The starting design is a 123-residue nanobody directed at a bacterial HicA family toxin from a type II toxin-antitoxin system. It has no well-defined position on this target, so none of its contacts can be assigned reliably. Every structure and every effect on binding described here is computed, not measured.

Target sequence: MPKAVEMWLWLEFLKAQGLVYIRTHASHDIYDRPDNSLLRNITVRPNKDDEVPMTHMKTSLQTLGLQMKDFTEWQKQRGKGNKKKKVVQPEKKATDSE

Starting design: QVQLVESGGGLVQAGGSLRLSCAASESISSFDVMGWFRQAPGPEREFVATISMSTGRTYYRNSVKGRFTISRDNAKNTVYLQMNNMKPEDTAVYYCAARGEDTRNGDYDTVYWGQGTQVTVSS

Co-folded model of the target and the binder:
């Protein structure tokens, strides 16, 4: 599906994967697991209405060990509305405090 | 300049085991994260496993959990990937990767990559 993904929806997905805000640098918010264990931090632009570039989404998904289908399936379950359940399987979590 | 050298790749039958090694030219305790990625036919490398150098916590791609184990030996500056019960879909070039030390003021940690080692699983 070629529909553009806005930064706010992408951020919601990242949080569903157990990522947390770490810091802001050079006008970007930096996200990682609480133990700073991703191979690469994931950056989020401050304007939540901006589109997320497809290459950024793919690179970030690779870092998370996920594929685009994991995002689209999560989005479908998010859209059902009545008994929301996260469908995307996060990496092994150390803590579940979110 | 950091260098990562993979070894231990080769041909293995389905159900077999293989152990990959990644020797670093600098102390691995100075990295934040080390791990393994792989590239099968196709344009993109996929995550296999990482280890947090500060906590020792490990993370795995779902399809390899219970079969693969990442570990480290700080004295030898080496990270390992023990791959058991291998399947044809594990066939790929395996790359070692390391994220450089987080400076806390940057959002661009350097990621170092090895040259890759071929792993082929025959059915």
């Amino acid at each position: 599906m070629p529909k553009a993904v806005e930064m706010w929806l992408w951020l919601e997905f990242l949080k569903a994967q157990g990522l947390v805000y770490i810091r802001t640098h050079a006008s970007h918010d930096i996200y990682d697991r609480p133990d700073n264990s991703l191979l690469r931090n994931i950056t989020v632009r401050p304007n939540k209405d901006d589109e997320v570039p497809m290459t950024h989404m793919k690179t970030s998904l690779q870092t998370l060990g996920l594929q685009m289908k994991d995002f689209t399936e999560w989005q479908k379950q998010r859209g059902k509305g009545n008994k929301k359940k996260k469908v995307v399987q996060p990496e092994k979590k150390a803590t579940d405090s979110e | 300049q950091v260098q990562l050298v993979e070894s231990g790749g080769g041909l293995v039958q389905a159900g077999g085991s293989l152990r990959l090694s990644c020797a670093a030219s600098e102390s691995i305790s100075s990295f934040d994260v080390m791990g393994w990625f792989r590239q099968a036919p196709g344009p993109e490398r996929e995550f296999v496993a990482t280890i947090s150098m500060s906590t020792g916590r490990t993370y795995y791609r779902n399809s390899v959990k219970g079969r693969f184990t990442i570990s480290r030996d700080n004295a030898k500056n080496t990270v390992y990937l023990q791959m058991n019960n291998m399947k044809p879909e594990d066939t790929a070039v395996y790359y070692c990767a390391a994220r450089g030390e987080d400076t806390r003021n940057g959002d661009y940690d350097t990621v170092y990559w090895g040259q890759g080692t071929q792993v082929t699983v025959s059915s």

Residues are numbered sequentially along each chain, not by an antibody scheme. Each trial mutates the working design, meaning the best binder so far, which at first is the starting design.

Trial 1 makes S54D in CDR2 and D107E in CDR3, where neither original residue has a known partner. With both mutations installed, the binder is predicted to be roughly equivalent. An added negative charge and a longer acidic side chain leave its position unresolved, and the starting design is retained.

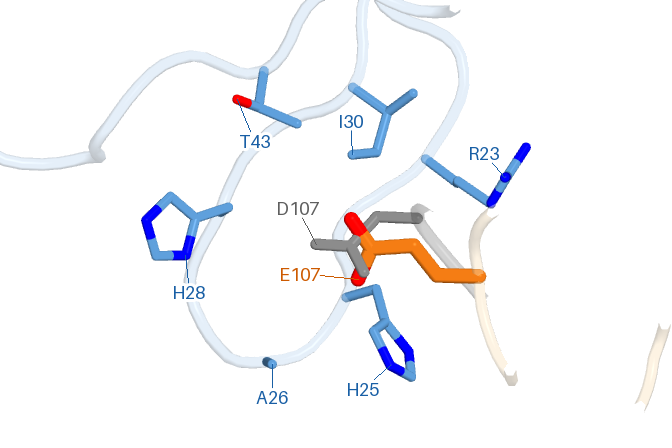
D107E near target Arg23, His25 and Ile30, with the old side chain in gray, the new one in orange and target residues in blue. In every panel, a dashed line is a polar contact in that particular model; the discussion ignores those that don't recur across predictions.

Trial 2 combines Y59Q in CDR2 with N105R in CDR3, again at positions without assigned contacts. The pair is predicted to be detrimental to binding. The variant gives up an aromatic ring and gains a positive charge, but it has no reliable pose to show which matters.

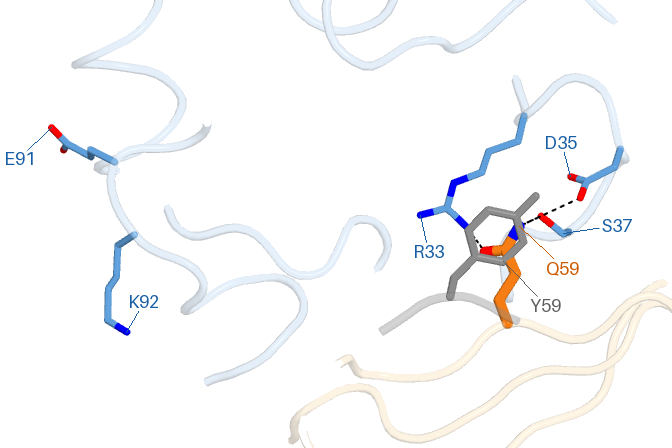
Y59Q with target Arg33, Asp35 and Ser37.

Trial 3 makes two charge-preserving mutations in CDR3, D102E and R104K, neither at an established contact. According to the prediction, this variant binds about as well as the working design. Glu102 forms a salt bridge with target Arg23, while Lys104 finds no lasting partner. The charge pairing brings no clear gain, and the mutations are not kept.

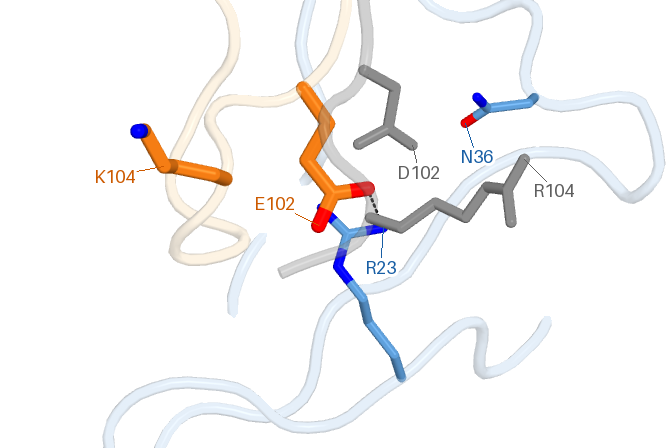
D102E and R104K with target Arg23 and Asn36.

Trial 4 introduces Y59R in CDR2 and R99F in CDR3, where the old side chains have no defined partners. The mutations are expected to make the binder less potent. They trade an aromatic residue for a basic one and the reverse, and no dependable contacts emerge to explain the loss.

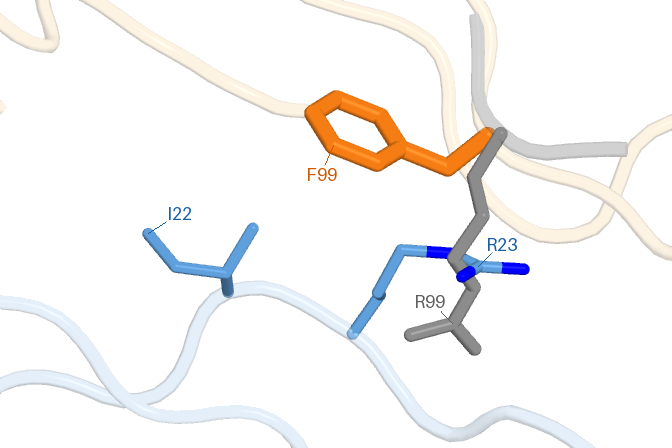
R99F with target Ile22 and Arg23, the old binder superimposed on the new pose.

Trial 5 places leucine in both CDR1 and CDR3 through V33L and D102L, replacing residues whose contacts are unknown. The resulting binder is predicted to be inferior. Its placement stays uncertain, so the extra hydrophobic surface apparently finds no good match.

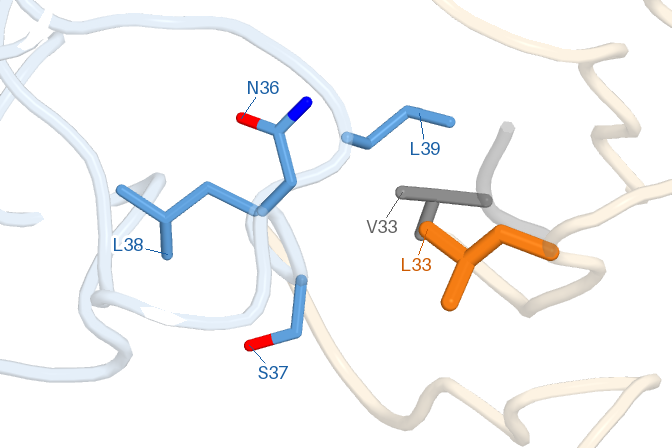
V33L beside target Asn36, Ser37, Leu38 and Leu39.

Trial 6 reverses a charge in CDR2 with R57D and removes one in CDR3 with D102Q. Neither old residue has an assigned partner. The combination is computed to be detrimental to binding. No clear pose accounts for this, and the starting design remains in place.

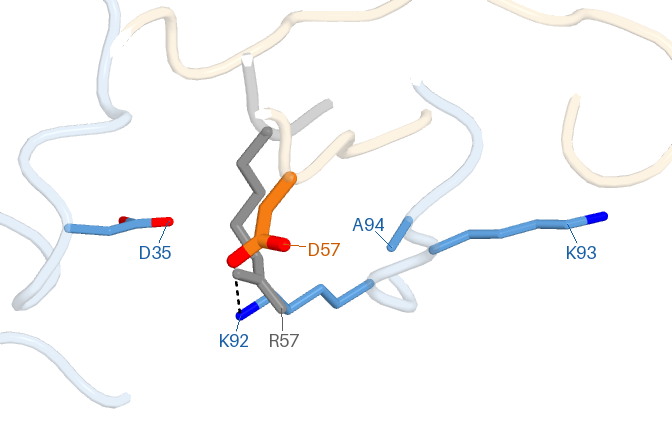
R57D with target Asp35, Lys92 and Lys93.

Trial 7 shortens a CDR1 side chain with V33A and exchanges a CDR3 acid for an aromatic ring with D109Y, both at positions without known contacts. According to the prediction, this variant binds far better, and it becomes the working design. The nanobody now takes a defined position along the target loop from Arg33 to Asn41. Ala33 rests against target Ser37, and Tyr109 grazes target Leu38 and Asn41. The smaller alanine may let the loop approach closely, while tyrosine may remove an unfavorable charge near target Asp32. Their contributions cannot be separated.

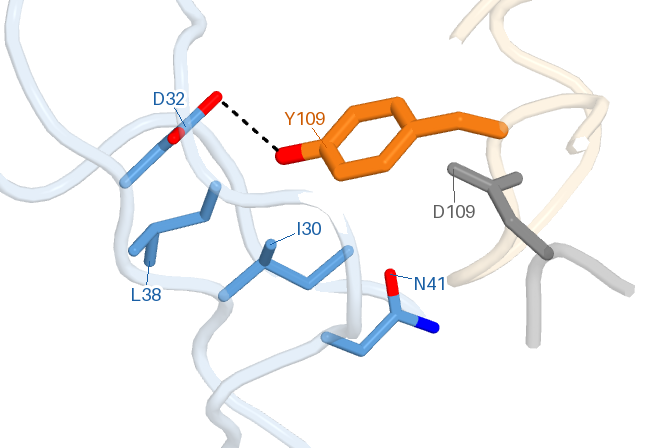
D109Y among target Ile30, Asp32, Leu38 and Asn41.

Trial 8 makes S52R and Y59D in CDR2. Ser52 lies against target Asp35 and hydrogen bonds to its backbone. Tyr59 also hydrogen bonds to Asp35 and spreads over target Arg33, Asp35 and Ser37. The mutations are expected to render the binder far less potent. The defined pose disappears, plausibly because arginine is too large for the serine's place, while aspartate removes the ring and puts a negative charge near an acidic target residue.

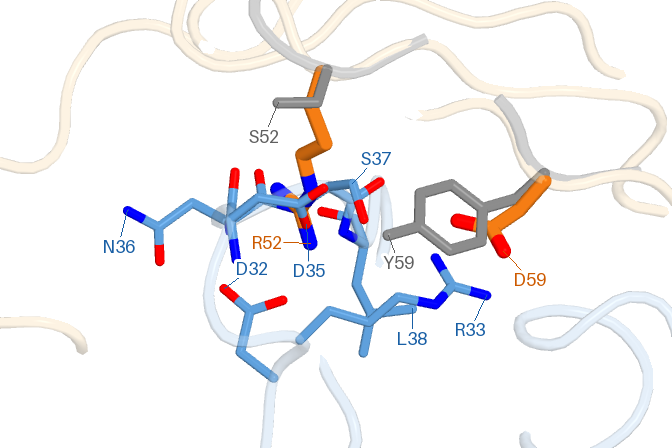
S52R and Y59D overlaid on the earlier pose, with target Arg33, Asp35 and Ser37.

Trial 9 pairs A33R with Y109F. Ala33 sits against target Ser37, and Tyr109 makes light contact with target Leu38 and Asn41. With these mutations installed, the binder is predicted to be greatly inferior, and its position is no longer clear. Arginine probably crowds a space that suits alanine, although loss of the tyrosine hydroxyl could also contribute.

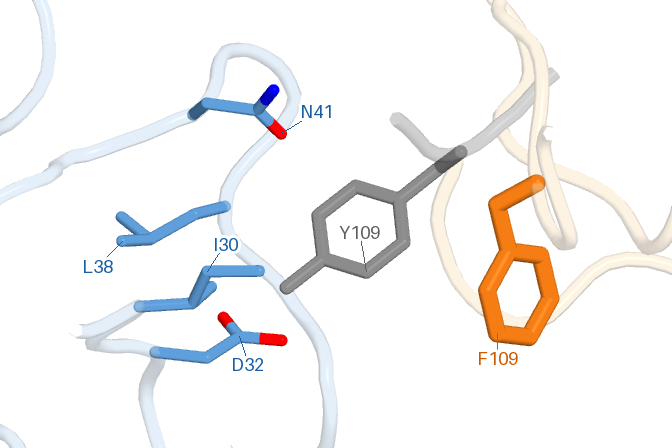
Y109F overlaid on the earlier pose, with target Ile30, Asp32, Leu38 and Asn41.

Trial 10 combines S52T, at the serine bonded to the backbone of target Asp35, with Y109K, at the tyrosine bordering target Leu38 and Asn41. The pair is predicted to be strongly detrimental, leaving no reliable pose. Threonine keeps a hydroxyl but adds a methyl group that may not fit, and lysine replaces a flat ring with a flexible, charged chain. Either could be responsible.

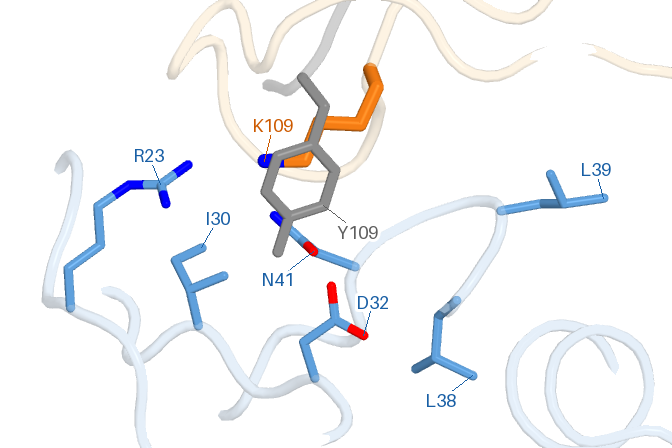
Y109K with target Arg23, Asp32, Leu38 and Asn41.

Trial 11 tests amides at the same positions, S52N facing target Asp35 and Y109Q next to target Leu38 and Asn41. According to the prediction, the variant binds far worse than the working design, and again it does not settle on the target. Both new side chains can form hydrogen bonds, which suggests that polarity is not enough and that shape matters at one or both positions.

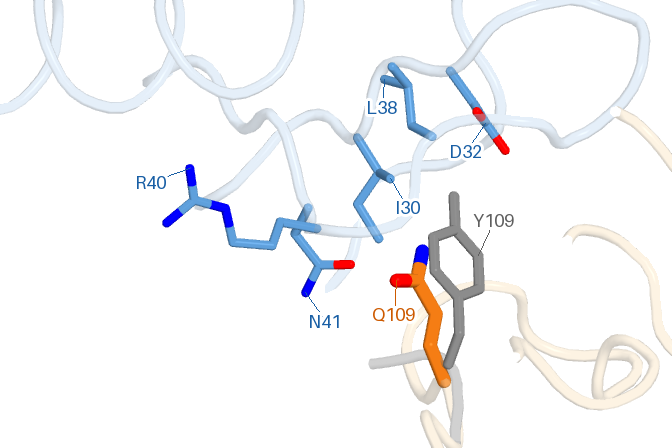
Y109Q overlaid on the earlier pose, with target Asp32, Leu38 and Asn41.

Trial 12 makes D32Y in CDR1 and Y108E in CDR3. The binder's Asp32 lies against target Asn36, and Tyr108 just reaches target Asn41. The mutations are expected to make the binder less potent. Tyr32 maintains the Asn36 contact and binder Arg99 gains one with target Leu39, but Glu108 has no persistent partner. Losing the ring at 108 is a possible cause, though the contact it made was slight.

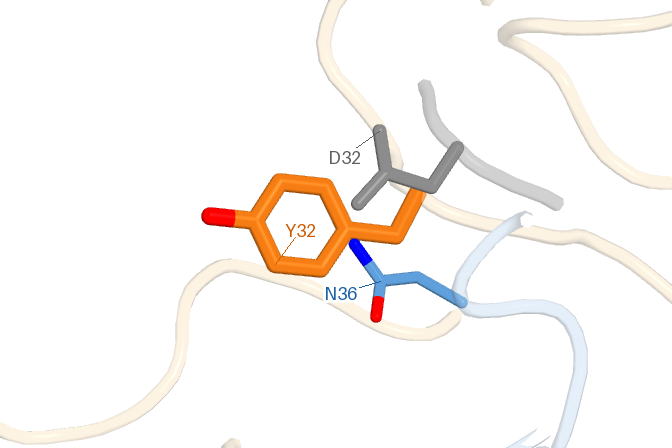
D32Y beside target Asn36.

Trial 13 joins S54Q with R99T. Ser54 only brushes target Asp35, whereas Arg99 forms a salt bridge with target Asp32, hydrogen bonds to the backbone of target Asn36 and Leu38, and leans on Asn36. The mutated binder is predicted to be inferior. Gln54 skims target Pro34, Asp35 and Asn36. Thr99 and framework Phe47 meet target Leu39, but the salt bridge from binder Asp102 to target Arg23 is lost. The likeliest cost is that short, neutral threonine cannot reproduce the arginine's polar network.

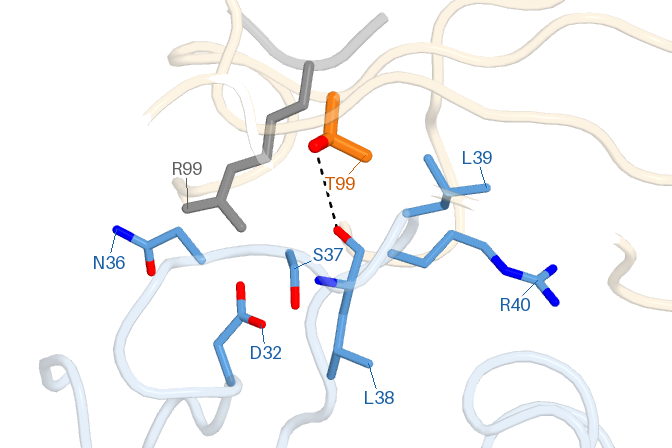
R99T with target Asp32, Asn36, Leu38 and Leu39.

Trial 14 makes R99F and D102Q, at the CDR3 residues that form salt bridges with target Asp32 and Arg23, respectively. This pair is computed to be highly detrimental to binding, and the pose becomes uncertain. Neither replacement carries a charge, and the phenylalanine ring cannot supply arginine's hydrogen bonds, so CDR3 probably loses much of its anchorage.

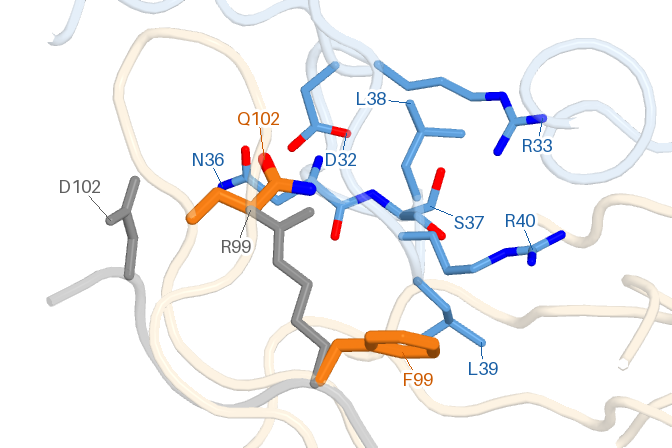
R99F and D102Q overlaid on the earlier pose, with target Asp32, Asn36 and Leu38.

Trial 15 combines D32I, at the CDR1 contact with target Asn36, and G106A, at a CDR3 glycine whose backbone hydrogen bonds to target Arg23. According to the prediction, the variant binds far worse, with no dependable placement. Glycine allows backbone angles that alanine disfavors, so CDR3 may lose the shape needed to meet Arg23. The branched isoleucine may also fit poorly against Asn36.

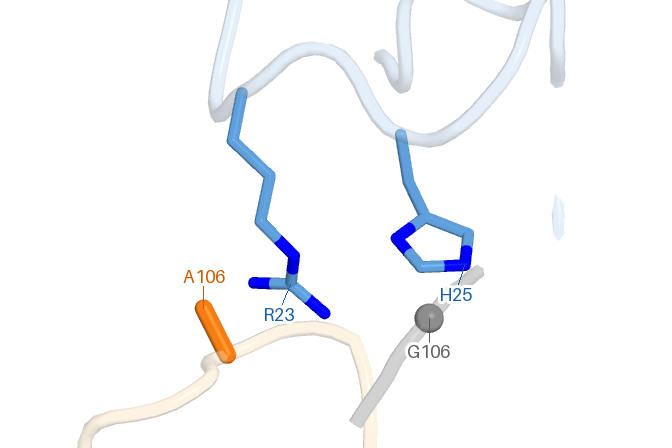
G106A overlaid on the earlier pose, with target Arg23 and His25.

Trial 16 introduces A97T and V111T toward opposite ends of CDR3, where both old residues make only marginal contact with target Leu39. The mutations are expected to render the binder more potent, and this variant becomes the working design. Thr97 presses against Leu39, while Thr111 hydrogen bonds to its backbone and contacts target Arg40. Binder Phe47 and Arg99 also close in on Leu39, and Thr50 meets target Ser37. Threonine adds modest bulk at 97 and a hydroxyl at 111 without much change from valine's shape, which together appear to seat the target loop more snugly.

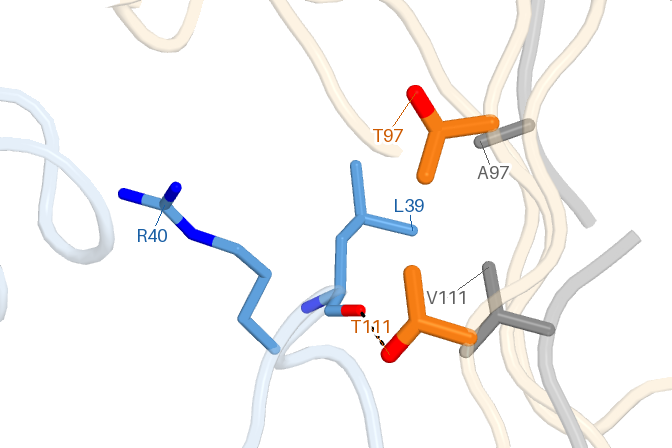
A97T and V111T with target Leu39 and Arg40.

Trial 17 makes A33Q in CDR1 and T55E in CDR2. Ala33 contacts target Ser37, and Thr55 contacts target Asp35. With both installed, the binder is predicted to be much inferior and loses its defined pose. Glutamate may be repelled by Asp35, and glutamine may be too large, consistent with the leucine and arginine variants at position 33.

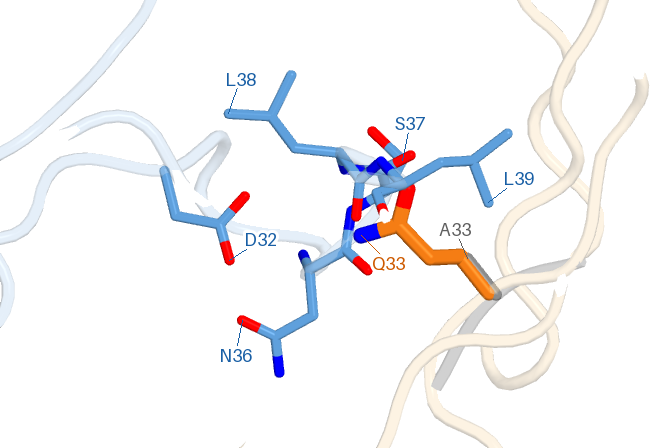
A33Q overlaid on the earlier pose, with target Asn36, Ser37 and Leu38.

Trial 18 pairs G35K with Y59S. Gly35, in CDR1, is just within reach of target Leu39, while Tyr59 covers target Arg33, Asp35 and Ser37 and hydrogen bonds to Asp35. The pair is predicted to be severely detrimental, and no clear pose remains. Lysine probably intrudes on the space for Leu39, and serine has neither the reach nor the surface of tyrosine.

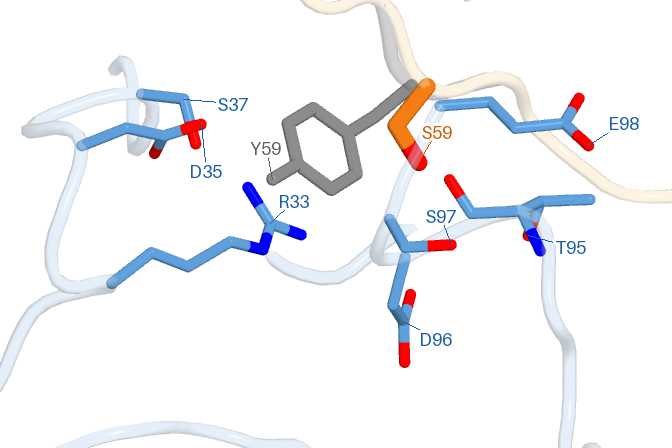
Y59S overlaid on the earlier pose, with target Arg33, Asp35 and Ser37.

Trial 19 makes D32Y and M34V in CDR1, where binder Asp32 abuts target Asn36 and Met34 lightly touches target Leu39. According to the prediction, this variant binds better, and it becomes the working design. Tyr32 and Val34 keep those same contacts, but CDR3 rearranges. Arg99 leaves Asn36 to lie against target Arg40 and hydrogen bond to target Asn41, Tyr109 reaches target Ile22, and Asp102 gives up its salt bridge with target Arg23. The benefit may therefore be indirect. D32Y also appeared in trial 12, with a different partner mutation and parent design, so its individual effect remains unknown.

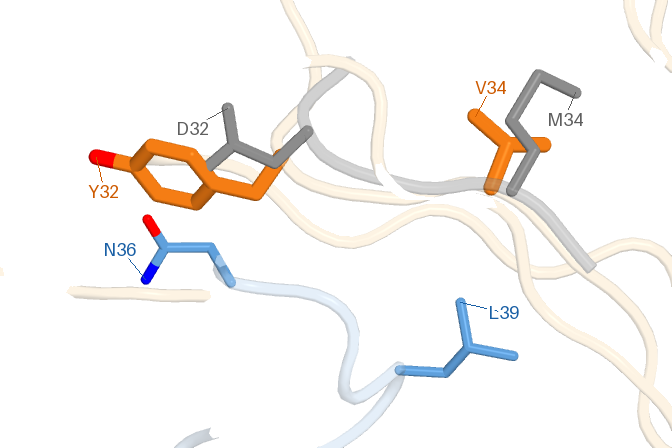
D32Y and M34V with target Asn36 and Leu39.

The best design overall carries D32Y, V33A, M34V, A97T, D109Y and V111T. It is predicted to bind far better than the starting design, through a well-defined interface.

Final design: QVQLVESGGGLVQAGGSLRLSCAASESISSFYAVGWFRQAPGPEREFVATISMSTGRTYYRNSVKGRFTISRDNAKNTVYLQMNNMKPEDTAVYYCTARGEDTRNGDYYTTYWGQGTQVTVSS

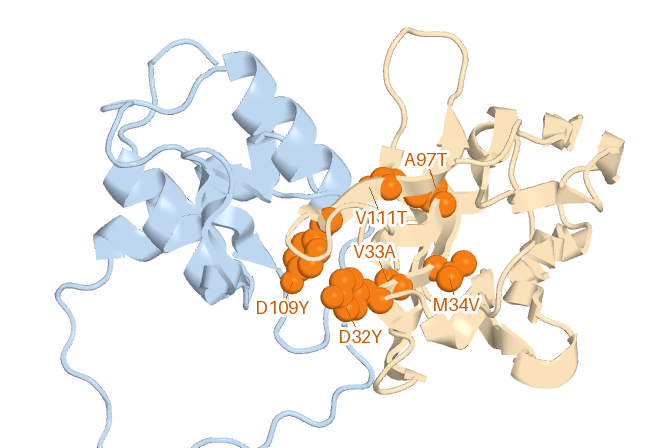
The final complex, with the target in pale blue, the binder in pale orange and the side chains that differ from the start as orange spheres.

The predictions favor a binder that fits closely around the target loop from Arg33 to Asn41, although the paired mutations make each single-position preference an inference. Target Asp35 and Ser37 suit neutral hydroxyl side chains, supplied by binder Thr50, Ser52, Thr55 and Tyr59, with a small alanine at 33 alongside and Tyr32 against target Asn36. Target Leu39 suits a cradle of aromatic and compact residues: framework Phe37 and Phe47, Thr50 and Thr97, with Thr111 bonding to its backbone. Framework Trp113 adjoins target Arg40, and Glu44 and Phe47 extend the interface to target Gln62 and Thr63 in a helix.

On the target's strands, the favored arrangement has a long, basic Arg99 paired with target Asp32 and aromatic rings at 108 and 109, with Tyr108 against target His25 and Tyr109 against target Ile22 and Arg23. Arg23 also takes an acidic partner, which in the final design is Asp107 rather than Asp102.

The predictions discourage larger side chains at binder positions 33, 35 and 52, acids at 55 and 59 near target Asp35, and replacement of Arg99, Gly106 or the tyrosines at 59, 108 and 109. Above all, they favor leaving room for the target loop while meeting its backbone with well-placed hydrogen bonds.